Q: Which surface of the target does the binder cover?

A: The target is a GxxExxY protein from an unclassified Prasinovirus. The site consists mainly of the end of a helix and the loop that follows it.

Q: The target sequence is: MADLVRDVTQAVWTALGPGYSESVYHNAMEVALRKRGVPYETERIIPVTYDGHNVGNVRADIIIDNKIVIEIKSVSRMTEQFRIQIQKYMELTGCKEGYLVNFPTTDSVVHVEYIN

The starting nanobody is: QVQLVESGGGLVQAGDSLRLSCAASGLTASDYVMGWFRQAPGREREFVASIWWGDSEPYGTDSVKGRFAISRDNAKNTMYLQMNSLKPEDTAVYYCAALSASRRGGRYQYWGQGTQVTVSS

The predicted pose of the binder on its target:
Amino acid sequence: MADLVRDVTQAVWTALGPGYSESVYHNAMEVALRKRGVPYETERIIPVTYDGHNVGNVRADIIIDNKIVIEIKSVSRMTEQFRIQIQKYMELTGCKEGYLVNFPTTDSVVHVEYIN
Amino acid sequence: QVQLVESGGGLVQAGDSLRLSCAASGLTASDYVMGWFRQAPGREREFVASIWWGDSEPYGTDSVKGRFAISRDNAKNTMYLQMNSLKPEDTAVYYCAALSASRRGGRYQYWGQGTQVTVSS
């Protein structure tokens, strides 16, 4: 599974390169997943509860087979807050694996970070 | 409309091989990815393998890697799953399914009725 996410991310980056919005890379990753026949869902709305009450919602970018959360960024610098965010999404969804993906804003190397 | 019909299931011994077939009608091969799923009693349906039109590289889950091979005959509009070195844990109903490559959404849209595979120890 780590090989799948890295392969999809690299294929998108190789074809598109820098200069697009985050949503373009997100949509391209969906195309790459569909062409591989990978079941996935996108933009799942996940309620946050406190003492049985809904106190807000968060939105996961891509979930594969209810096992993997993928969060997509297009930023010049990754932050610890992004790692905290995906760990929280894993807790809320029950997904045991997370991948934090960054498509850089310049012609650089894509970042794929495994979170467990 | 799209119809998918599985065949080739049966009762076999551990270590045996089986080949499943899925005959498709009402779809254009280049527009769809074909996949195999399986569901054991009391478990959720799980993805097994998929193949896109022509010479596209097939994709398969780790649990069957090296033992199962997926292939597609576009002239017959038929997909196959060659299952080797079968284990009792491969016992399940096997479903053929189709996913539009161009339509947004990653859920398989068309499903066959399933074929039972039972592997005894």

How should I read the outcomes?

A: Every structure and outcome here is a prediction about the interface, with no laboratory measurement behind it. Numbering is sequential along each chain, not an antibody scheme. Changes are always in the binder, and each design is built on and compared with the running best, initially the starting nanobody.

Q: What do Ala101→Val and Arg103→Lys in CDR3 do?

A: The design ranks higher and becomes the running best. The start has no reliable placement on the target, whereas now the backbones of both new residues hydrogen-bond to target Arg34, and Val101 rests against target Lys35. Valine's extra carbons may help seat the loop, but the two changes cannot be credited separately.

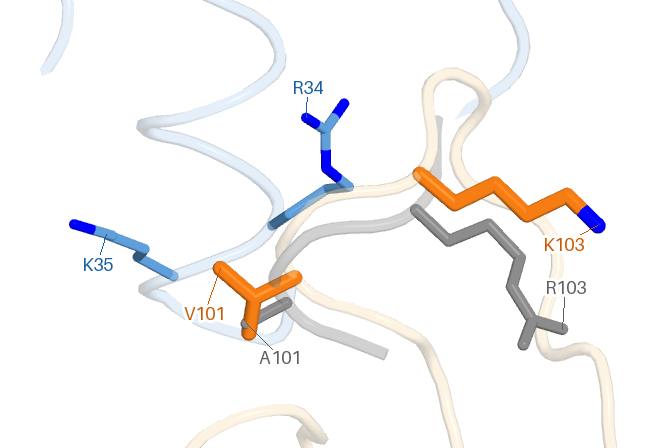
Ala101→Val and Arg103→Lys beside target Arg34 and Lys35, with old side chains gray, new ones orange and target residues blue. Dashes in these pictures mark polar contacts in a single prediction; the description keeps to bonds found in a majority of the models.

Q: And Val33→Thr in CDR1?

A: Computed binding goes up sharply, and the change is kept. Valine only touches target Gly37. Threonine keeps that contact and hydrogen-bonds to the backbone of target Arg34 and Lys35. It is about valine's size, and its hydroxyl probably satisfies carbonyls left exposed where the helix ends.

Binder Leu99 and Tyr108 also settle against target Gly37. Binder Gly106 gains a backbone-to-backbone hydrogen bond with target Tyr40, while binder Gly105 loses its bond to target Glu30.

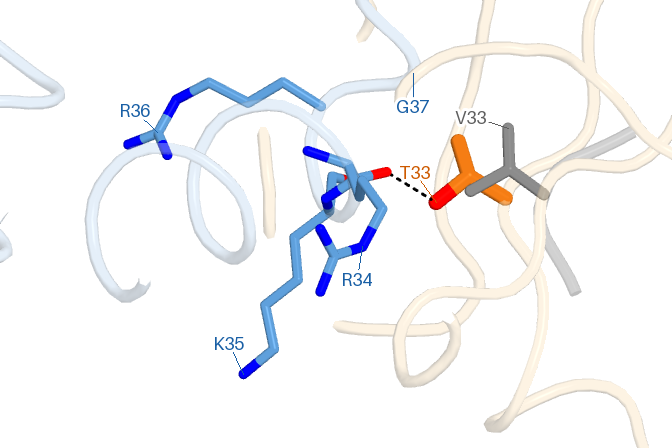
Val33→Thr with target Arg34, Lys35, Arg36 and Gly37.

Q: What about Glu57→Leu in CDR2?

A: It scores about level, so the running best stands. Neither side chain makes lasting contact with the target, which probably explains why the charge matters little.

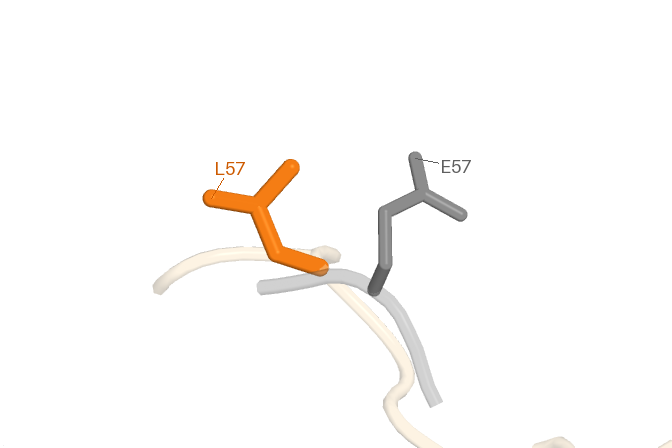
Glu57→Leu, with no target residue near enough to draw.

Q: How does Gly106→Met in CDR3 fare?

A: It ranks far lower and is dropped. Methionine lies along target Gly37 through Tyr40, but glycine's backbone bond to Tyr40 disappears. Binder Tyr59 gains contact with target Pro39 while binder Phe37 loses it, and binder Thr33 and Leu99 leave target Gly37. A side chain here seems to hold the two backbones apart.

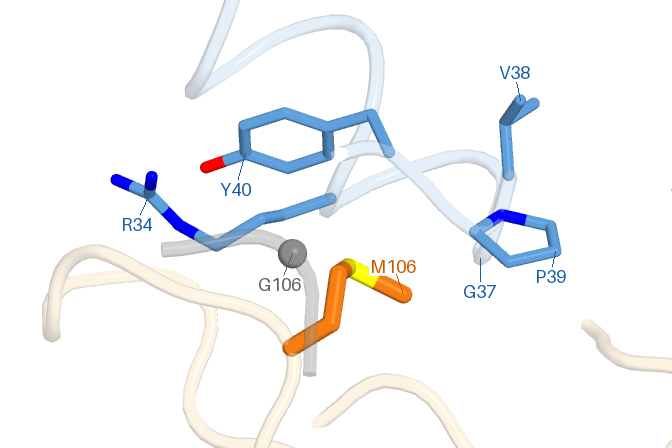
Gly106→Met with target Arg34 and Gly37 through Tyr40.

Q: What happens with Arg104→His and Tyr108→Arg in CDR3?

A: The pair is far inferior by the score, and no dependable pose remains. Arg104 only grazes target Asn27 and Arg34 in the running best, whereas Tyr108 hydrogen-bonds to the backbone of target Gly37 and packs against it and Pro39. Losing the tyrosine is the likelier cause, though it is not isolated.

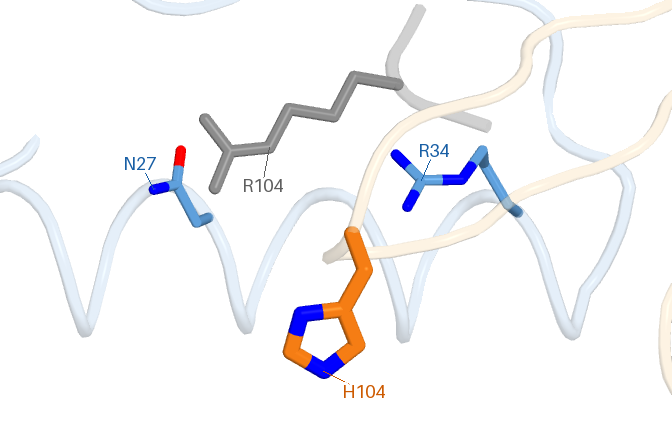
Arg104→His near target Asn27 and Arg34, with the variant laid onto the earlier pose.

Q: And Ser30→Asn in CDR1?

A: The rank is essentially unchanged, and serine stays. Neither small polar residue has a steady partner on the target.

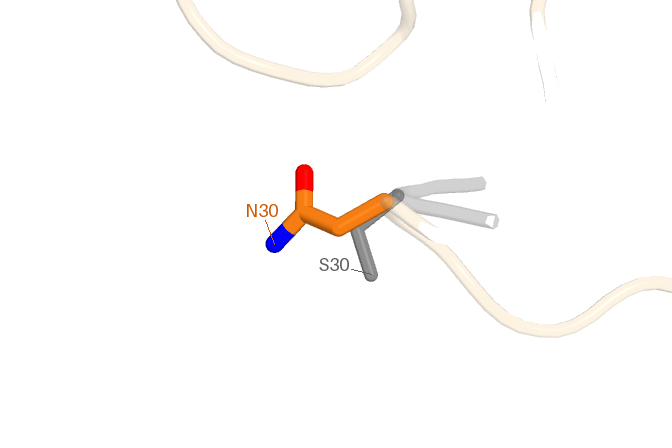
Ser30→Asn, with no target residue within drawing range.

Q: What of Ser50→Arg in CDR2, with Leu99→Gly and Lys103→Arg in CDR3?

A: Computed binding goes down steeply, and the binder cannot be placed with confidence. In the running best, Ser50 hydrogen-bonds to the backbone of target Arg36 and touches target Gly37, Leu99 packs against target Arg34 and Gly37, and Lys103's backbone bonds to Arg34. Arginine may crowd serine's spot, and glycine removes leucine's packing, but the blame cannot be divided.

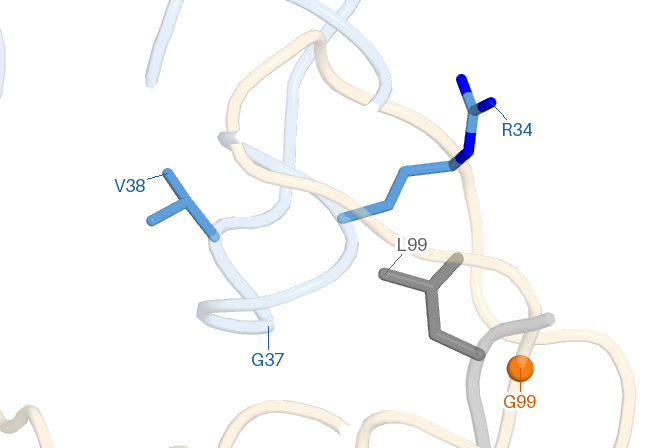
Leu99→Gly near target Arg34, Gly37 and Val38, with the variant superposed on the earlier pose.

Q: How do Lys103→Gln and Gly105→Gln in CDR3 compare?

A: They score about the same as the running best and are not adopted. Position 103 keeps its bond to target Arg34, which uses the binder's backbone and so needs no lysine. Gln105 loses glycine's backbone bond to target Tyr40 and only brushes Arg34 and Tyr40, at no evident net cost.

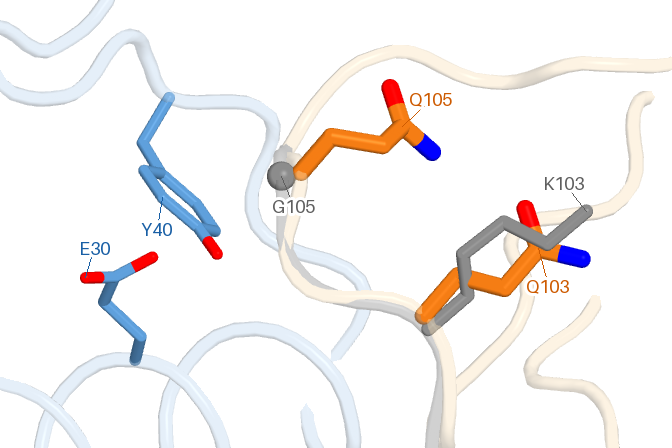
Gly105→Gln and Lys103→Gln with target Glu30 and Tyr40.

Q: What does Trp52→Glu in CDR2 do?

A: It scores far below the running best. Tryptophan packs against target Lys35, while glutamate forms a salt bridge with target Arg34 in a shifted pose. Binder Phe47 and Ser50 find new contacts, but binder Thr33 loses its bond to target Arg34 and its contact with Gly37, and binder Phe37 leaves target Pro39. A ring against lysine's carbon chain appears to be worth more than the charge pair.

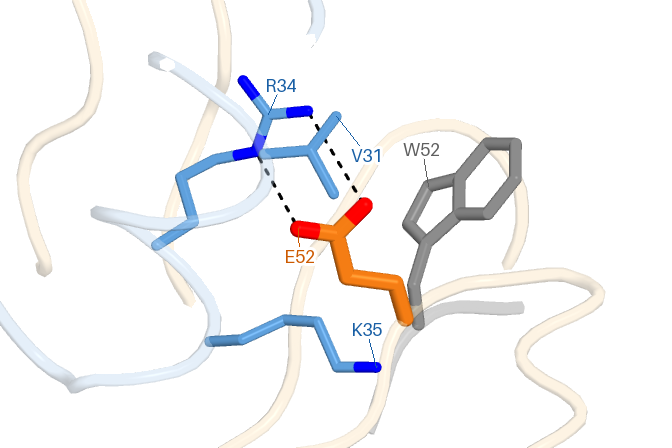
Trp52→Glu with target Val31, Arg34 and Lys35, the old binder laid onto the new pose.

Q: And Trp52→Tyr and Gly54→Ala in CDR2, with Ser100→Asp in CDR3?

A: This design is superior by the score, and all three changes carry forward. Tyr52 preserves the aromatic packing on target Lys35. Position 54 remains out of contact, and Asp100, like serine, only skims target Arg34. Binder Phe47 gains contact with target Gly37 as binder Ser50 and Leu99 lose it, and binder Val101 now packs against target Arg34. Aspartate's charge may suit this basic patch, but the contacts single out no cause.

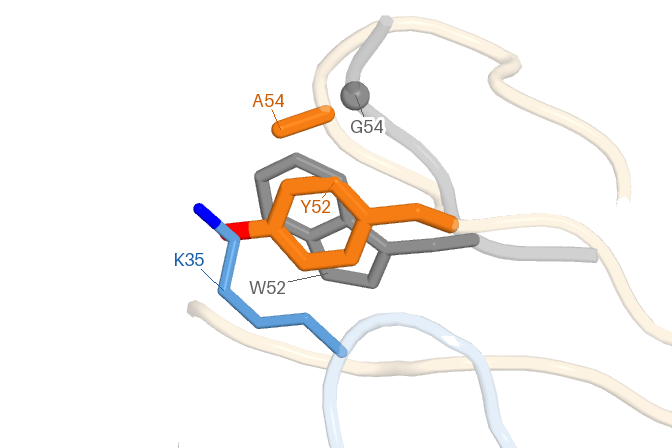
Trp52→Tyr and Gly54→Ala with target Lys35.

Q: What about Tyr59→Ile in CDR2 with Gly106→Phe?

A: The design ranks much lower. Tyr59 packs against target Leu4 and Val38, whereas isoleucine meets target Arg36 instead. Phe106 covers target Gly37 through Tyr40 but lacks the backbone bond, and binder Thr33 slips off Gly37. This resembles the methionine result, though position 59 may contribute.

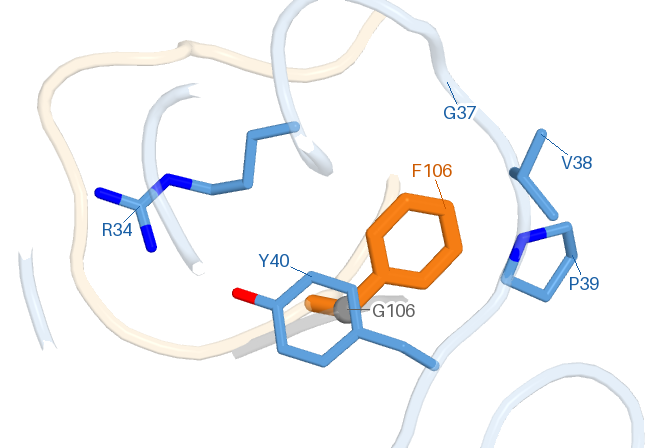
Gly106→Phe with target Arg34 and Gly37 through Tyr40.

Q: How about Asp31→Leu in CDR1, Glu57→Leu in CDR2 and Gln109→Gly in CDR3?

A: Computed binding goes down, and none is kept. These positions make no steady target contact before or after, and binder Tyr59 even gains one with target Arg36. The contacts do not explain the decline.

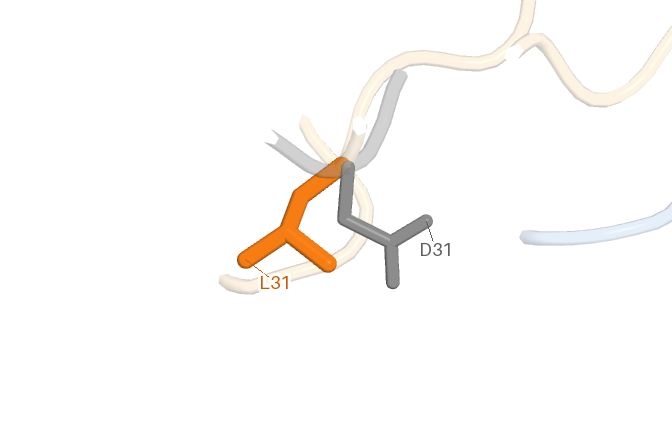
Asp31→Leu, with no target residue close enough to show.

Q: And Met34→Leu in the binder's CDR1?

A: It ranks about even, so methionine stays. Neither residue engages the target, and one hydrophobic side chain probably stands in for the other within the fold.

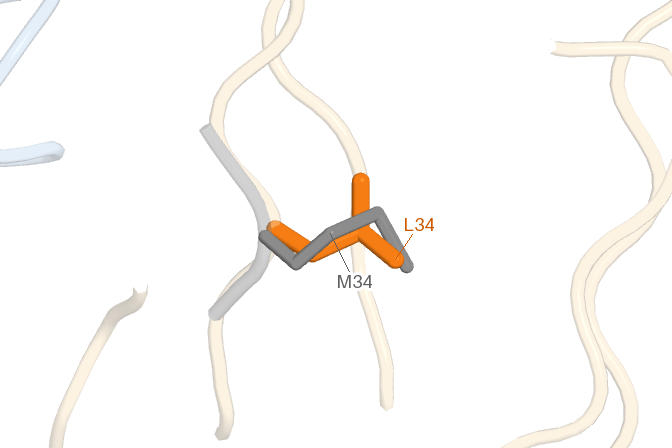
Met34→Leu in the binder, with no target residue near enough to draw.

Q: What comes of Thr33→Tyr, Leu99→Tyr and Gly105→Ala?

A: Together they are far inferior by the score. Tyr33 still touches target Lys35 but loses threonine's hydrogen bonds and its contact with target Gly37. Tyr99 packs against target Arg34 as leucine does, and Ala105 lacks glycine's bond to target Tyr40.

The pose moves: binder Phe37 and Phe47 leave target Pro39, and binder Ser50 switches its hydrogen bond from target Arg36 to Lys35. A large ring at 33 plausibly cannot fit where threonine does, though that change is not tested alone.

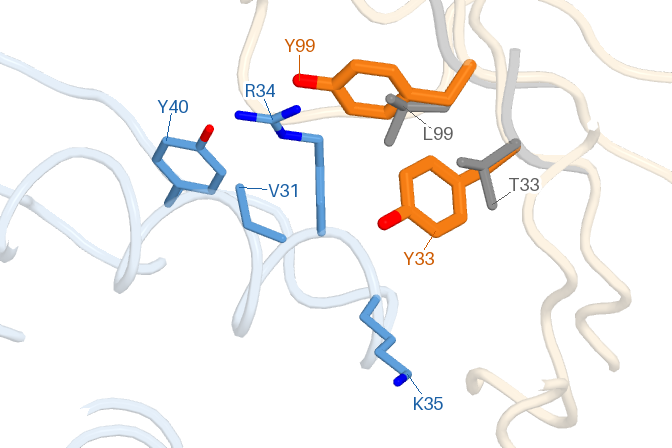
Thr33→Tyr and Leu99→Tyr with target Val31, Arg34, Lys35 and Tyr40, the old binder laid onto the new pose.

Q: What does Ser30→Asn do on the present running best?

A: Again it scores level and is not kept. The position still has no lasting contact with the target.

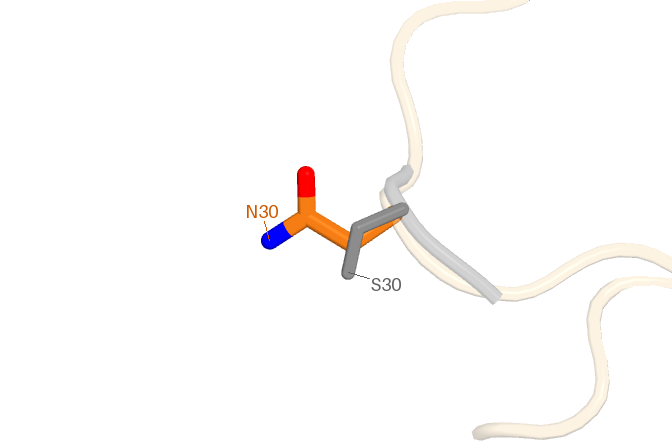
Ser30→Asn, with no target residue within drawing range.

Q: And Lys103→Arg with Gly106→Glu?

A: The design scores well below the running best, a large drop. Arg103 retains the backbone bond to target Arg34. Glu106 lies against target Tyr40 and Glu41 without glycine's backbone bond. That loss, perhaps with repulsion between the glutamates, is the likelier explanation.

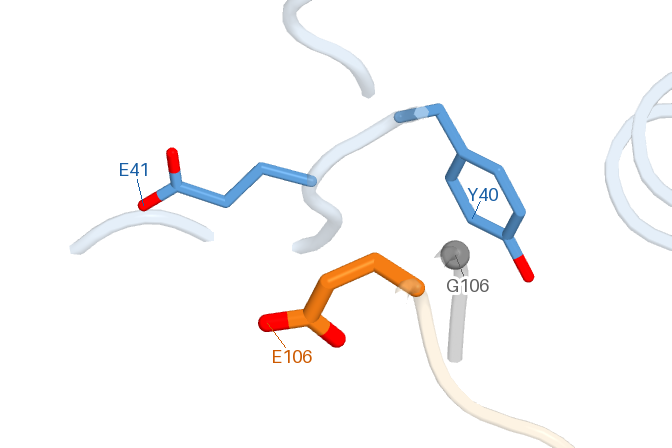
Gly106→Glu with target Tyr40 and Glu41.

Q: What about Gly106→Arg with Tyr108→Leu?

A: Computed binding goes down a long way. Arg106 merely brushes target Pro39 and Tyr40, and Leu108 has no steady contact, so the bonds to the backbone of target Tyr40 and Gly37 are both gone. Binder Thr33 and Phe47 also lose packing. A new hydrogen bond from binder Arg104 to target Thr42 apparently cannot compensate.

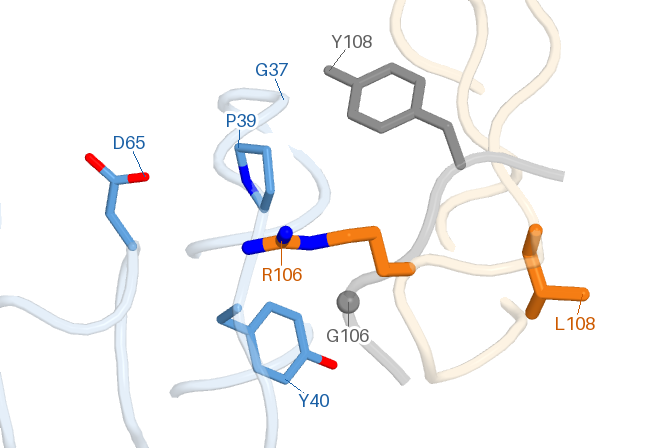
Gly106→Arg and Tyr108→Leu with target Gly37, Pro39, Tyr40 and Asp65.

Q: How do Tyr59→Lys, Arg104→Gly and Tyr108→Thr fare?

A: They rank far lower, with no trustworthy pose. In the running best, Arg104 now hydrogen-bonds to target Asn27 and forms a salt bridge with target Glu30, which glycine cannot reproduce. The rings that meet target Leu4, Val38 and Gly37 go too, so any of these losses could matter.

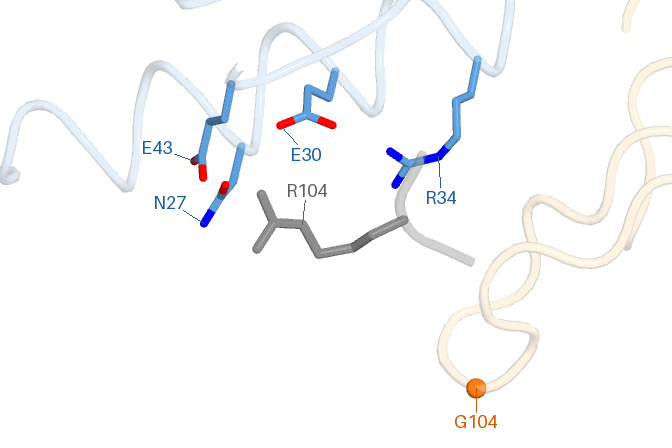
Arg104→Gly near target Asn27, Glu30, Arg34 and Glu43, with the variant laid onto the earlier pose.

Q: And Tyr59→Trp, Arg104→Asn and Gly106→Gln?

A: This design scores far below the running best. Trp59 keeps tyrosine's contacts and adds target Arg36. Asn104 hydrogen-bonds to target Arg34 in place of arginine's links to Asn27 and Glu30, and Gln106 loses the backbone bond to target Tyr40. The two CDR3 changes are the more probable culprits.

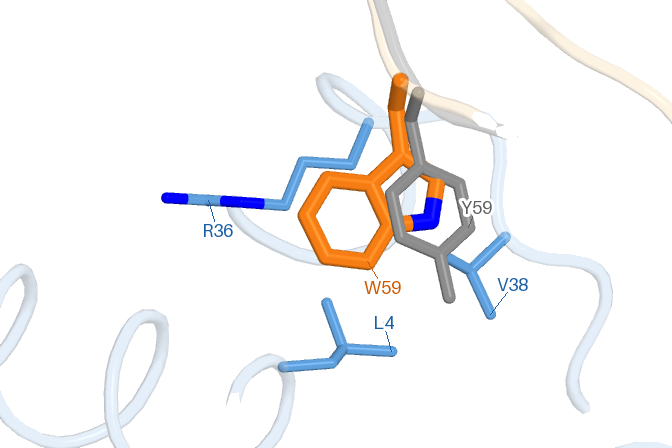
Tyr59→Trp with target Leu4, Arg36 and Val38.

Q: Which design is best overall?

A: The one carrying Val33→Thr, Trp52→Tyr, Gly54→Ala, Ser100→Asp, Ala101→Val and Arg103→Lys. It ranks far higher than the start, and its interface is predicted with confidence.

Its sequence is: QVQLVESGGGLVQAGDSLRLSCAASGLTASDYTMGWFRQAPGREREFVASIYWADSEPYGTDSVKGRFAISRDNAKNTMYLQMNSLKPEDTAVYYCAALDVSKRGGRYQYWGQGTQVTVSS

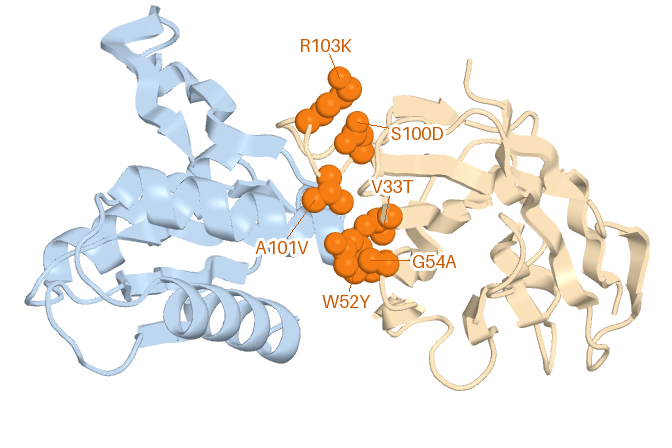
The final complex, target pale blue and binder pale orange, with side chains that differ from the start as orange spheres.

Q: What does this target want from a binder?

A: The predictions favor hydrogen bonds to the target's exposed backbone from Arg34 to Tyr40. The clearest requirements in the binder are threonine at 33, small and bearing a hydroxyl, and glycine at 106, where every design with a replacement falls sharply. Binder Ser50 and Tyr108 also bond to that backbone, although their changes come only in combinations.

Around these bonds, the favored binder has an aromatic ring at 52 against target Lys35, Tyr59 against target Leu4 and Val38, and framework Phe37 and Phe47 against target Pro39. Its Leu99 and Val101 pack on target Arg34, and its long, positive Arg104 reaches target Asn27 and Glu30. Position 103 works through its backbone and tolerates glutamine, while the single changes at binder positions 30, 34 and 57 make little difference.

The predictions argue against a side chain at 106, glutamate at 52 and, less directly, bulk at 33 or 50 or giving up Tyr108. Extra packing or a new salt bridge does not pay here when it comes at the expense of the central backbone bonds.